A phenylalanine lay at the heart of the binding site on the target, a DUF1772-domain-containing protein from Mortierellaceae, on a largely hydrophobic helical face. All structures and binding changes were computed by a model, not measured.

Target sequence: MPVVHQFRAVANTSNVLLITKIVTISSMGIYAGSALNFNTVIMPSLRRFAWNSSLSVWGEMFILSKPIQFTSIMTSVIGGSILFYQTRNPYYLAGAAMMGSILFYTNVLLHPIHAHLLDIRKHSREEPSVEEMLIQWDAIHFGRTLLSYGAMVVTLYAALSGPGYTRVSL

Starting minibinder, 77 residues: PSERTKFQAALFLTILAGFTVALILEEADEAGDEEAGDAAAEKVIAETEEMISRLFNDEPPKPGDPLDIFLAFYENF

This is the structural model for those sequences.
Amino acid sequence: MPVVHQFRAVANTSNVLLITKIVTISSMGIYAGSALNFNTVIMPSLRRFAWNSSLSVWGEMFILSKPIQFTSIMTSVIGGSILFYQTRNPYYLAGAAMMGSILFYTNVLLHPIHAHLLDIRKHSREEPSVEEMLIQWDAIHFGRTLLSYGAMVVTLYAALSGPGYTRVSL
Amino acid sequence: PSERTKFQAALFLTILAGFTVALILEEADEAGDEEAGDAAAEKVIAETEEMISRLFNDEPPKPGDPLDIFLAFYENF
Repeated sequence: MPVVHQFRAVANTSNVLLITKIVTISSMGIYAGSALNFNTVIMPSLRRFAWNSSLSVWGEMFILSKPIQFTSIMTSVIGGSILFYQTRNPYYLAGAAMMGSILFYTNVLLHPIHAHLLDIRKHSREEPSVEEMLIQWDAIHFGRTLLSYGAMVVTLYAALSGPGYTRVSL
Repeated sequence: PSERTKFQAALFLTILAGFTVALILEEADEAGDEEAGDAAAEKVIAETEEMISRLFNDEPPKPGDPLDIFLAFYENF
């Protein structure tokens, strides 16, 4: 076997699994940290201001956060599914399913609220009940935060308790 | 979709292609058919580049394209 061929085969097998674990868990961490920041920093800070100022800032933060949060979830789902396919460890599937469930949780429970809030913001309506809607949004958003931390913990457990990266596969 | 959204979708499609290629090459190495693996990986790369090109040219995705599903969830996220 040529040295180059043997070198590629060994490097590809071991490095692919390791890189997939790193990317998947890092994406879970990016989302979980971003989501937790909304619950613990952003939303409590906004409660110190009038509802119209809070809505304005919340709307901007929502729009700017959405792309990276969504990308992190999708990367986590795909990476966790690939890790399950490659290792057959059901904990990777559980982590992927928990991250994927965030999409359905959002579509059912959060979307009606934040779509309404964004509509009020866009049309500059006088709606003092926005303050209560932001509190409700924050409380339901905490469900996404918990799901993501649960998924990250389960996936970390799978990665750290299973066969590690080793040169034995050489 | 905004230019920011297109960039994030393109980044995601690139990551997905990377995972798919890695799986293809690993399976081909196990089967001992490196040439078939390389051909399949090149096809995935070409299909991904075409999807990204359509996205930035505001062309509709093909029916059954994975991008349709992701954008549907993205819309409501």

Binder helix 3 and the terminal residue surrounded this phenylalanine, target Phe70, while helix 1 ran from target Pro67 to Gln86 and helix 2 reached target Arg8. Each mutant was made from and compared with the reference, the best design so far.

## Phe19His

Introducing Phe19His left predicted binding intact, and the reference stood. In helix 1, the phenylalanine had rested against target Thr20, Ile78 and Ile82. Histidine lost Ile78 but hydrogen-bonded to Thr20, perhaps an even trade.

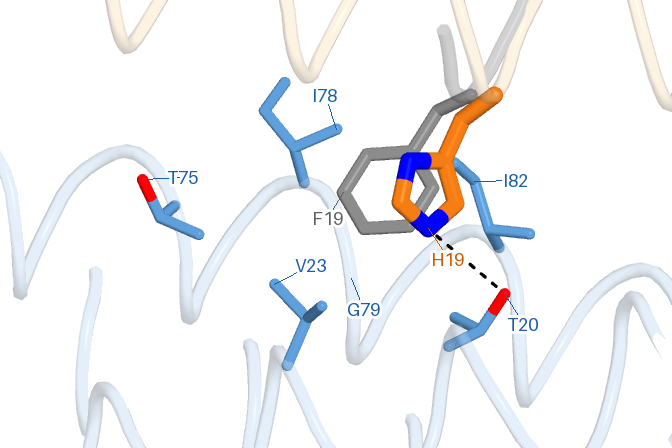
Phe19His near target Thr20, Ile78 and Ile82, with the old side chain gray, the new orange and target residues blue. The close-ups each come from a single predicted structure, whose polar contacts are dashed; a bond that most other predictions lack is treated as absent in the text.

## Leu23Met and Phe77Met

Judged against the reference, the Leu23Met/Phe77Met mutant had a looser predicted hold. Binder Leu23 had touched target Ile82 and Gln86, and terminal Phe77 had nestled among target Phe70, Ile73 and Leu103. The mutant could not be placed reliably, and neither change could be blamed alone.

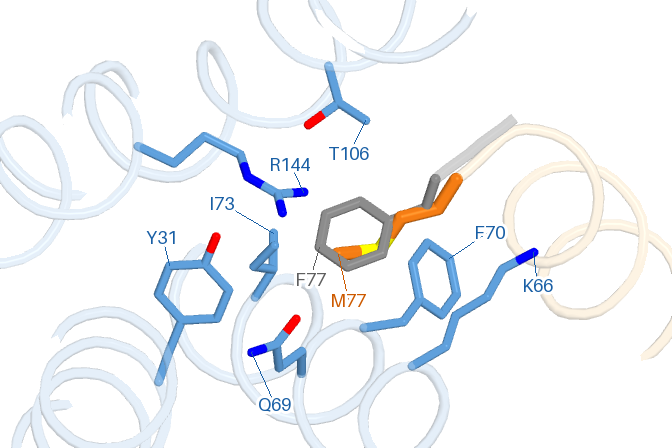
Phe77Met near target Lys66, Phe70 and Ile73.

## Leu23Asp and Phe77Met

Pairing Leu23Asp with Phe77Met was predicted to be detrimental. No dependable binding geometry emerged. Both double mutants lacked the terminal ring, suggesting a shared cause, although losing binder Leu23 could also have mattered.

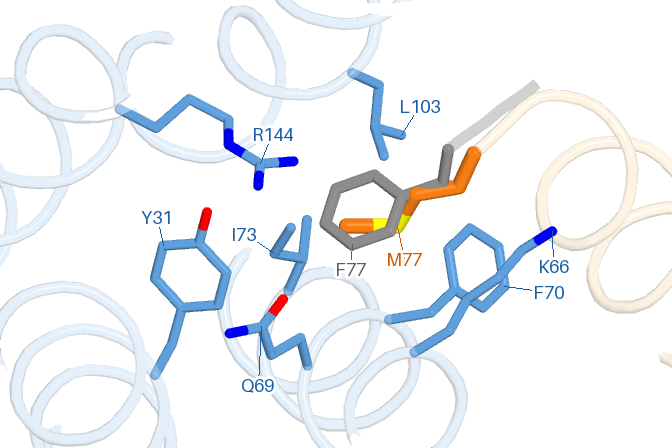
Phe77Met near target Phe70, Ile73 and Leu103.

## Phe77Glu

In the Phe77Glu mutant, predicted recognition of the target was poorer. Its contacts were uncertain, but a carboxylate probably suited the largely nonpolar pocket less than a ring did, despite nearby target Lys66 and Arg144.

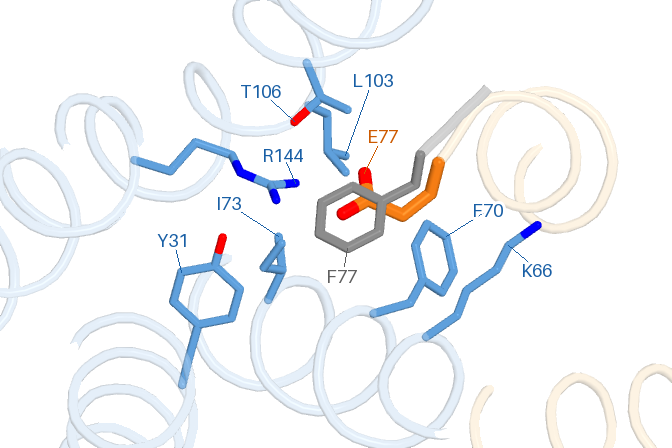
Phe77Glu near target Lys66, Phe70 and Arg144.

## Tyr74Ser

Following Tyr74Ser, the complex showed impaired predicted binding. The helix 3 tyrosine had lain against target Lys66 and Phe70. Serine was presumably too small to cover them, though no trustworthy arrangement confirmed this.

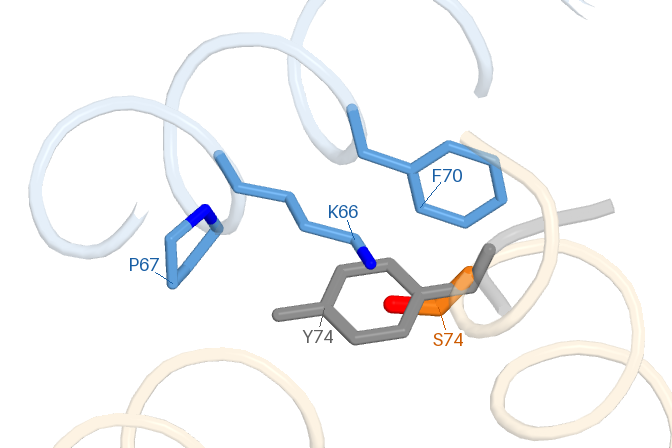
Tyr74Ser beside target Lys66, Pro67 and Phe70.

## Glu75Thr

Introducing Glu75Thr made little difference to computed binding. Both residues hydrogen-bonded to target Lys66 through the backbone of helix 3, which may explain why the charge was dispensable.

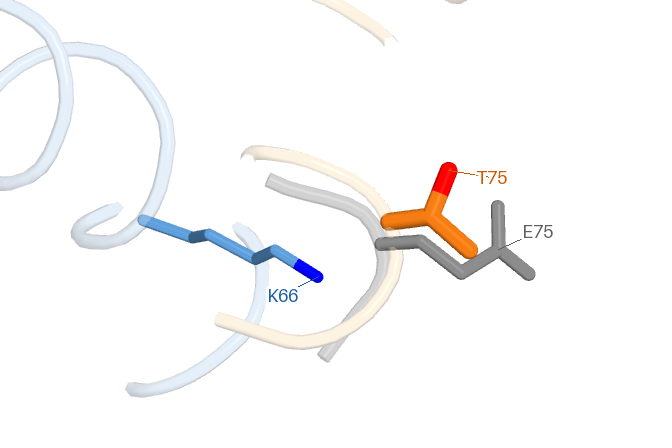
Glu75Thr beside target Lys66.

## Asn76Gly

The Asn76Gly mutant's modelled hold was neither firmer nor looser. At the end of helix 3, asparagine had bonded to target Asn107, His111 and His114. Glycine kept only a backbone hydrogen bond to His111, suggesting that the others contributed little.

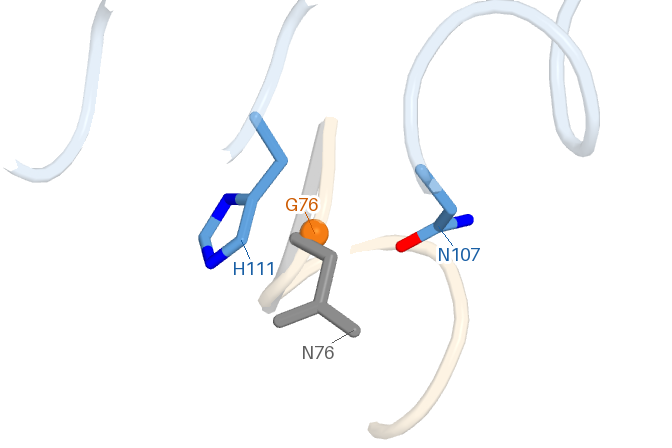
Asn76Gly beside target Asn107 and His111.

## Ala22Glu

The computed verdict on Ala22Glu was inconsequential. This helix 1 alanine had only grazed target Val16, whereas the longer glutamate leaned against it. The starting design remained the reference.

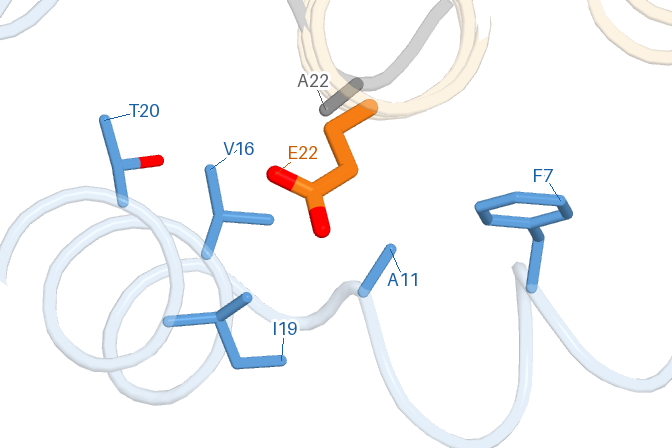
Ala22Glu near target Phe7, Val16 and Thr20.

## Ala22Gly

In the Ala22Gly mutant, predicted recognition was better, and it became the reference. Glycine gave up the light touch on target Val16, while binder Arg4, Gln8 and Glu27 gained contacts with target Leu64, Ile68 and Tyr85, respectively. Helix 1 may have settled differently, but simple crowding seemed an unlikely explanation because glutamate had been tolerated.

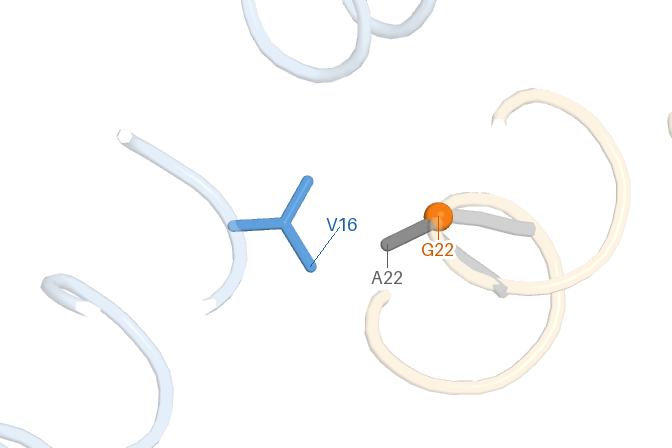
Ala22Gly beside target Val16.

## Phe12Asn

Following Phe12Asn, modelled binding was impaired. The helix 1 ring had covered target Met74 and Ile78, whereas asparagine met target Phe70 and Met74. A small polar amide was probably a poor partner for this hydrophobic patch.

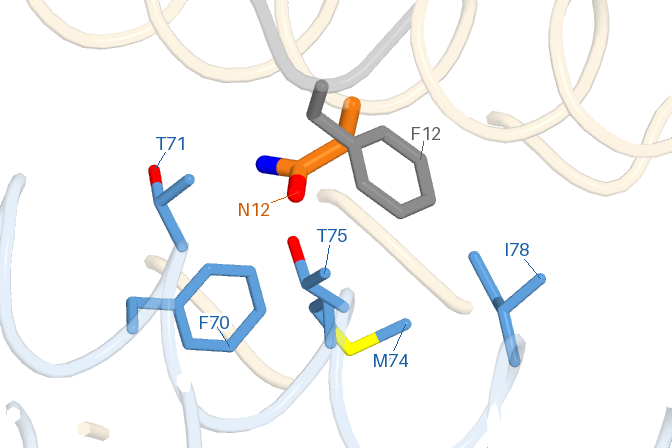
Phe12Asn near target Phe70, Met74 and Ile78.

## Tyr74Phe and Asn76Asp

Introducing Tyr74Phe with Asn76Asp sharply lowered predicted binding. The tyrosine had contacted target Lys66, Pro67 and Phe70, and the asparagine target His111. No reliable complex emerged, and the effects of the lost hydroxyl and the added charge could not be separated.

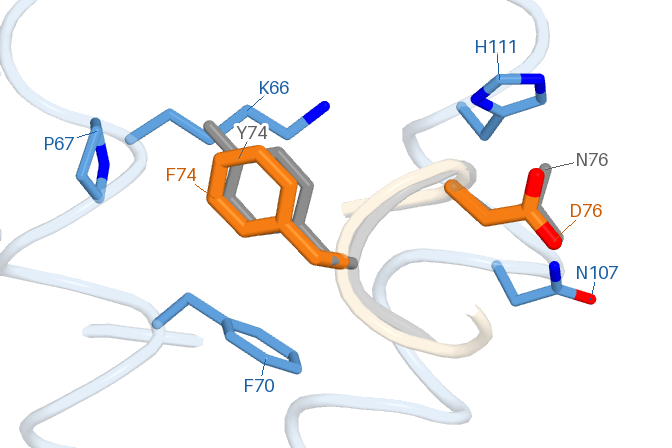
Tyr74Phe and Asn76Asp near target Lys66, Phe70 and His111.

## Tyr74Val

Compared with the reference, Tyr74Val gave a looser predicted hold. Valine kept the backbone hydrogen bond to target Lys66 and the packing against Lys66 and Pro67, but lost target Phe70, and helix 1 contacts shifted. Like serine, it apparently lacked the reach of a ring.

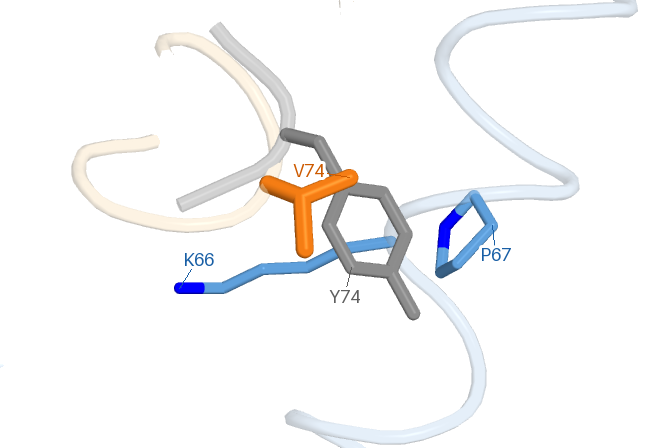
Tyr74Val beside target Lys66 and Pro67, with the old binder laid onto the new pose.

## Phe70Tyr and Asn76Ser

Phe70Tyr with Asn76Ser was predicted to be strongly beneficial, and both were carried forward. The new helix 3 tyrosine stayed against target Phe70, lost Met74 and hydrogen-bonded to Thr71, as binder Gln8 gave up a bond to that threonine. Serine lost asparagine's bonds to target His111 and merely brushed it. Pairing the tyrosine and threonine hydroxyls plausibly helped, but neither change was tested alone.

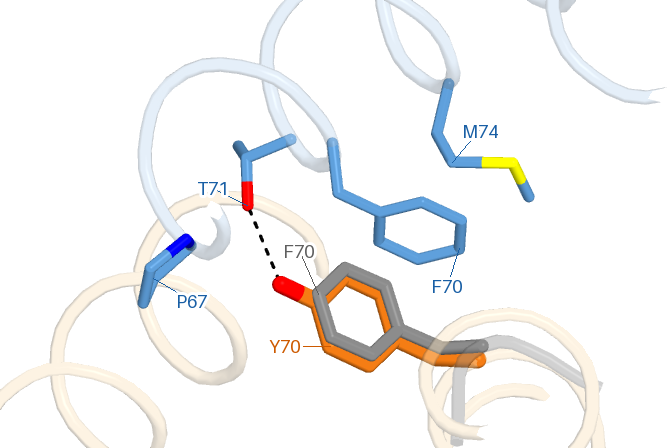
Binder Phe70Tyr near target Phe70, Thr71 and Met74.

## Ala41Thr

In the Ala41Thr mutant, computed recognition was intact. Either helix 2 residue sat against target Val4, and a new contact between binder Ile45 and target Phe7 brought no evident net gain. Alanine was retained.

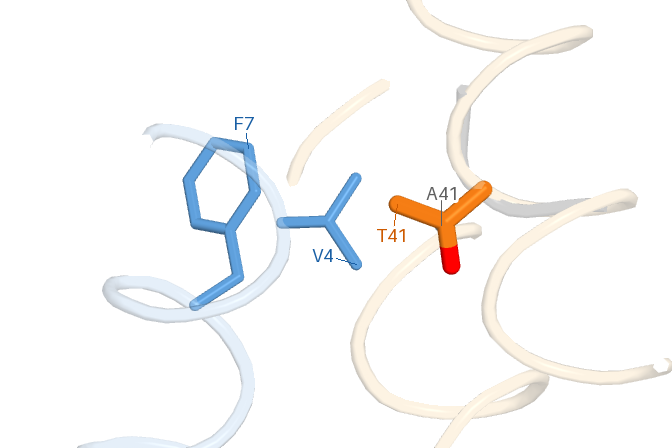
Ala41Thr beside target Val4 and Phe7.

## Phe73Leu and Ser76Asn

Following Phe73Leu and Ser76Asn, predicted binding was unchanged, as was the reference. Leucine preserved the helix 3 contact with target Phe70 and added Met74, while asparagine regained its backbone bond to target His111. That serine could be reverted pointed to binder Tyr70 as the source of the earlier gain, although the accompanying leucine left some doubt.

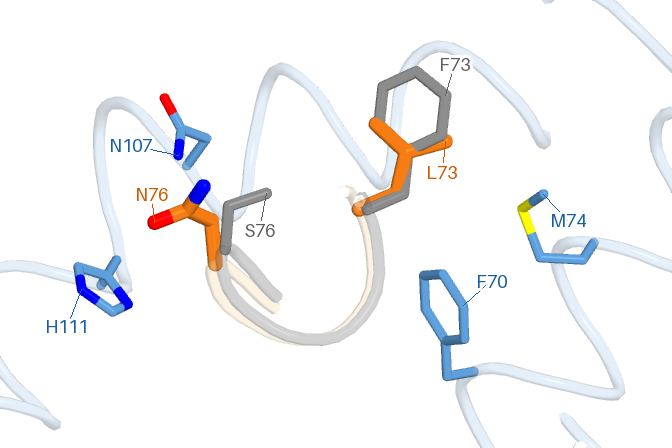
Phe73Leu and Ser76Asn near target Phe70, Met74 and His111.

## Phe7Glu

Introducing Phe7Glu into the binder raised predicted binding and set a new reference. Neither residue made lasting contact with the target, so direct contacts did not explain the gain. Nearby in helix 1, Arg4 acquired a hydrogen bond to the backbone of target Leu64 and touched Pro67, suggesting an indirect effect.

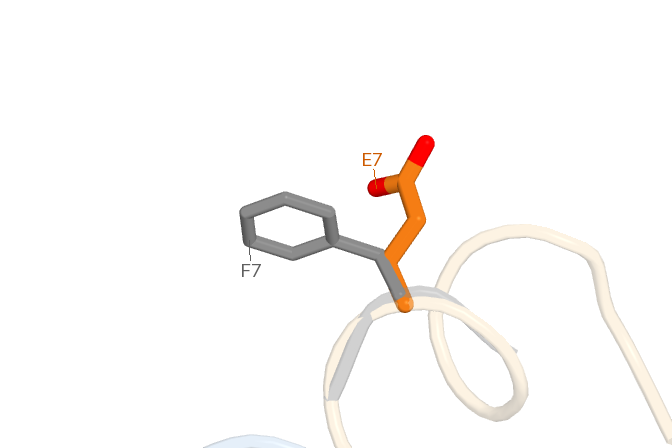
Binder Phe7Glu, with no target residue close enough to be drawn.

## Tyr74Phe

Against the reference, the Tyr74Phe mutant's expected hold was much the same, and tyrosine stayed. Phenylalanine reproduced the contacts with target Lys66, Pro67 and Phe70, so the hydroxyl seemed unnecessary. This cast suspicion on Asn76Asp in the earlier pair, although the reference had since changed.

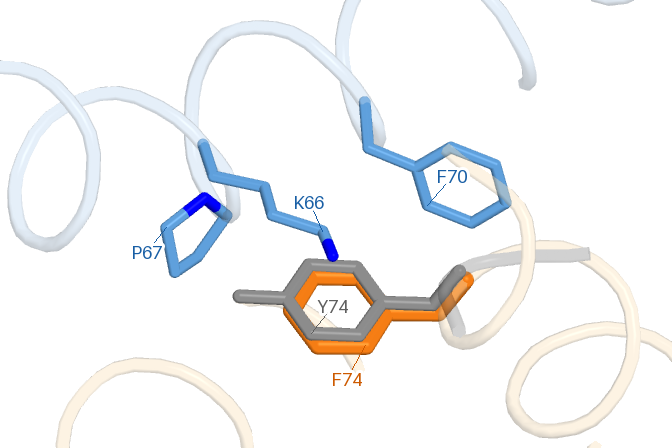
Tyr74Phe beside target Lys66, Pro67 and Phe70.

## Gln8Tyr and Leu23Glu

Gln8Tyr with Leu23Glu was computed to be inconsequential, and neither helix 1 change was kept. Tyrosine still touched target Pro67 and Ile68 but replaced a backbone hydrogen bond to Thr71 with packing. Glutamate kept leucine's contacts with target Ile82 and Gln86 and hydrogen-bonded to the latter, as might suit a partly polar edge.

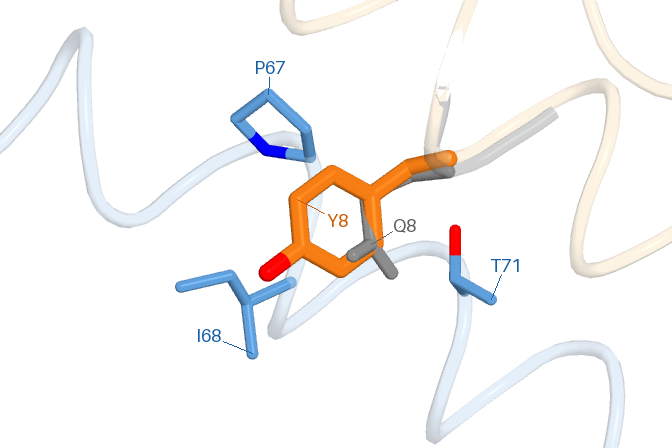
Gln8Tyr near target Pro67, Ile68 and Thr71.

## The resulting design

The best design carried Phe7Glu, Ala22Gly, Phe70Tyr and Asn76Ser, and was predicted to bind far better than the start.

Final sequence: PSERTKEQAALFLTILAGFTVGLILEEADEAGDEEAGDAAAEKVIAETEEMISRLFNDEPPKPGDPLDIYLAFYESF

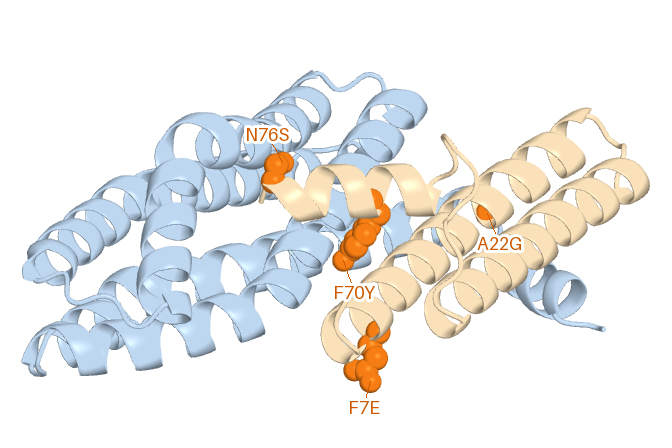
The final complex, with the target pale blue, the binder pale orange and side chains differing from the start as orange spheres.

The predictions favored an aromatic cluster around target Phe70: binder Phe77 in the adjoining pocket, tyrosine or phenylalanine at 74, and probably tyrosine at 70 to reach target Thr71. In helix 1 they favored hydrophobic Phe12 against target Met74 and Ile78, with glycine at binder position 22 and glutamate at 7 for less clear reasons. Helix 2 supplied acidic Glu34 and Asp38 to pair with target Arg8, though these went untested.

Binder positions 8, 19, 23, 41, 73 and 75 accepted substitutes that preserved most local contacts, and position 76 accepted small neutral residues. The predictions argued against a small polar residue at 12, against losing the ring at 74 or 77 and, more tentatively, against aspartate at 76.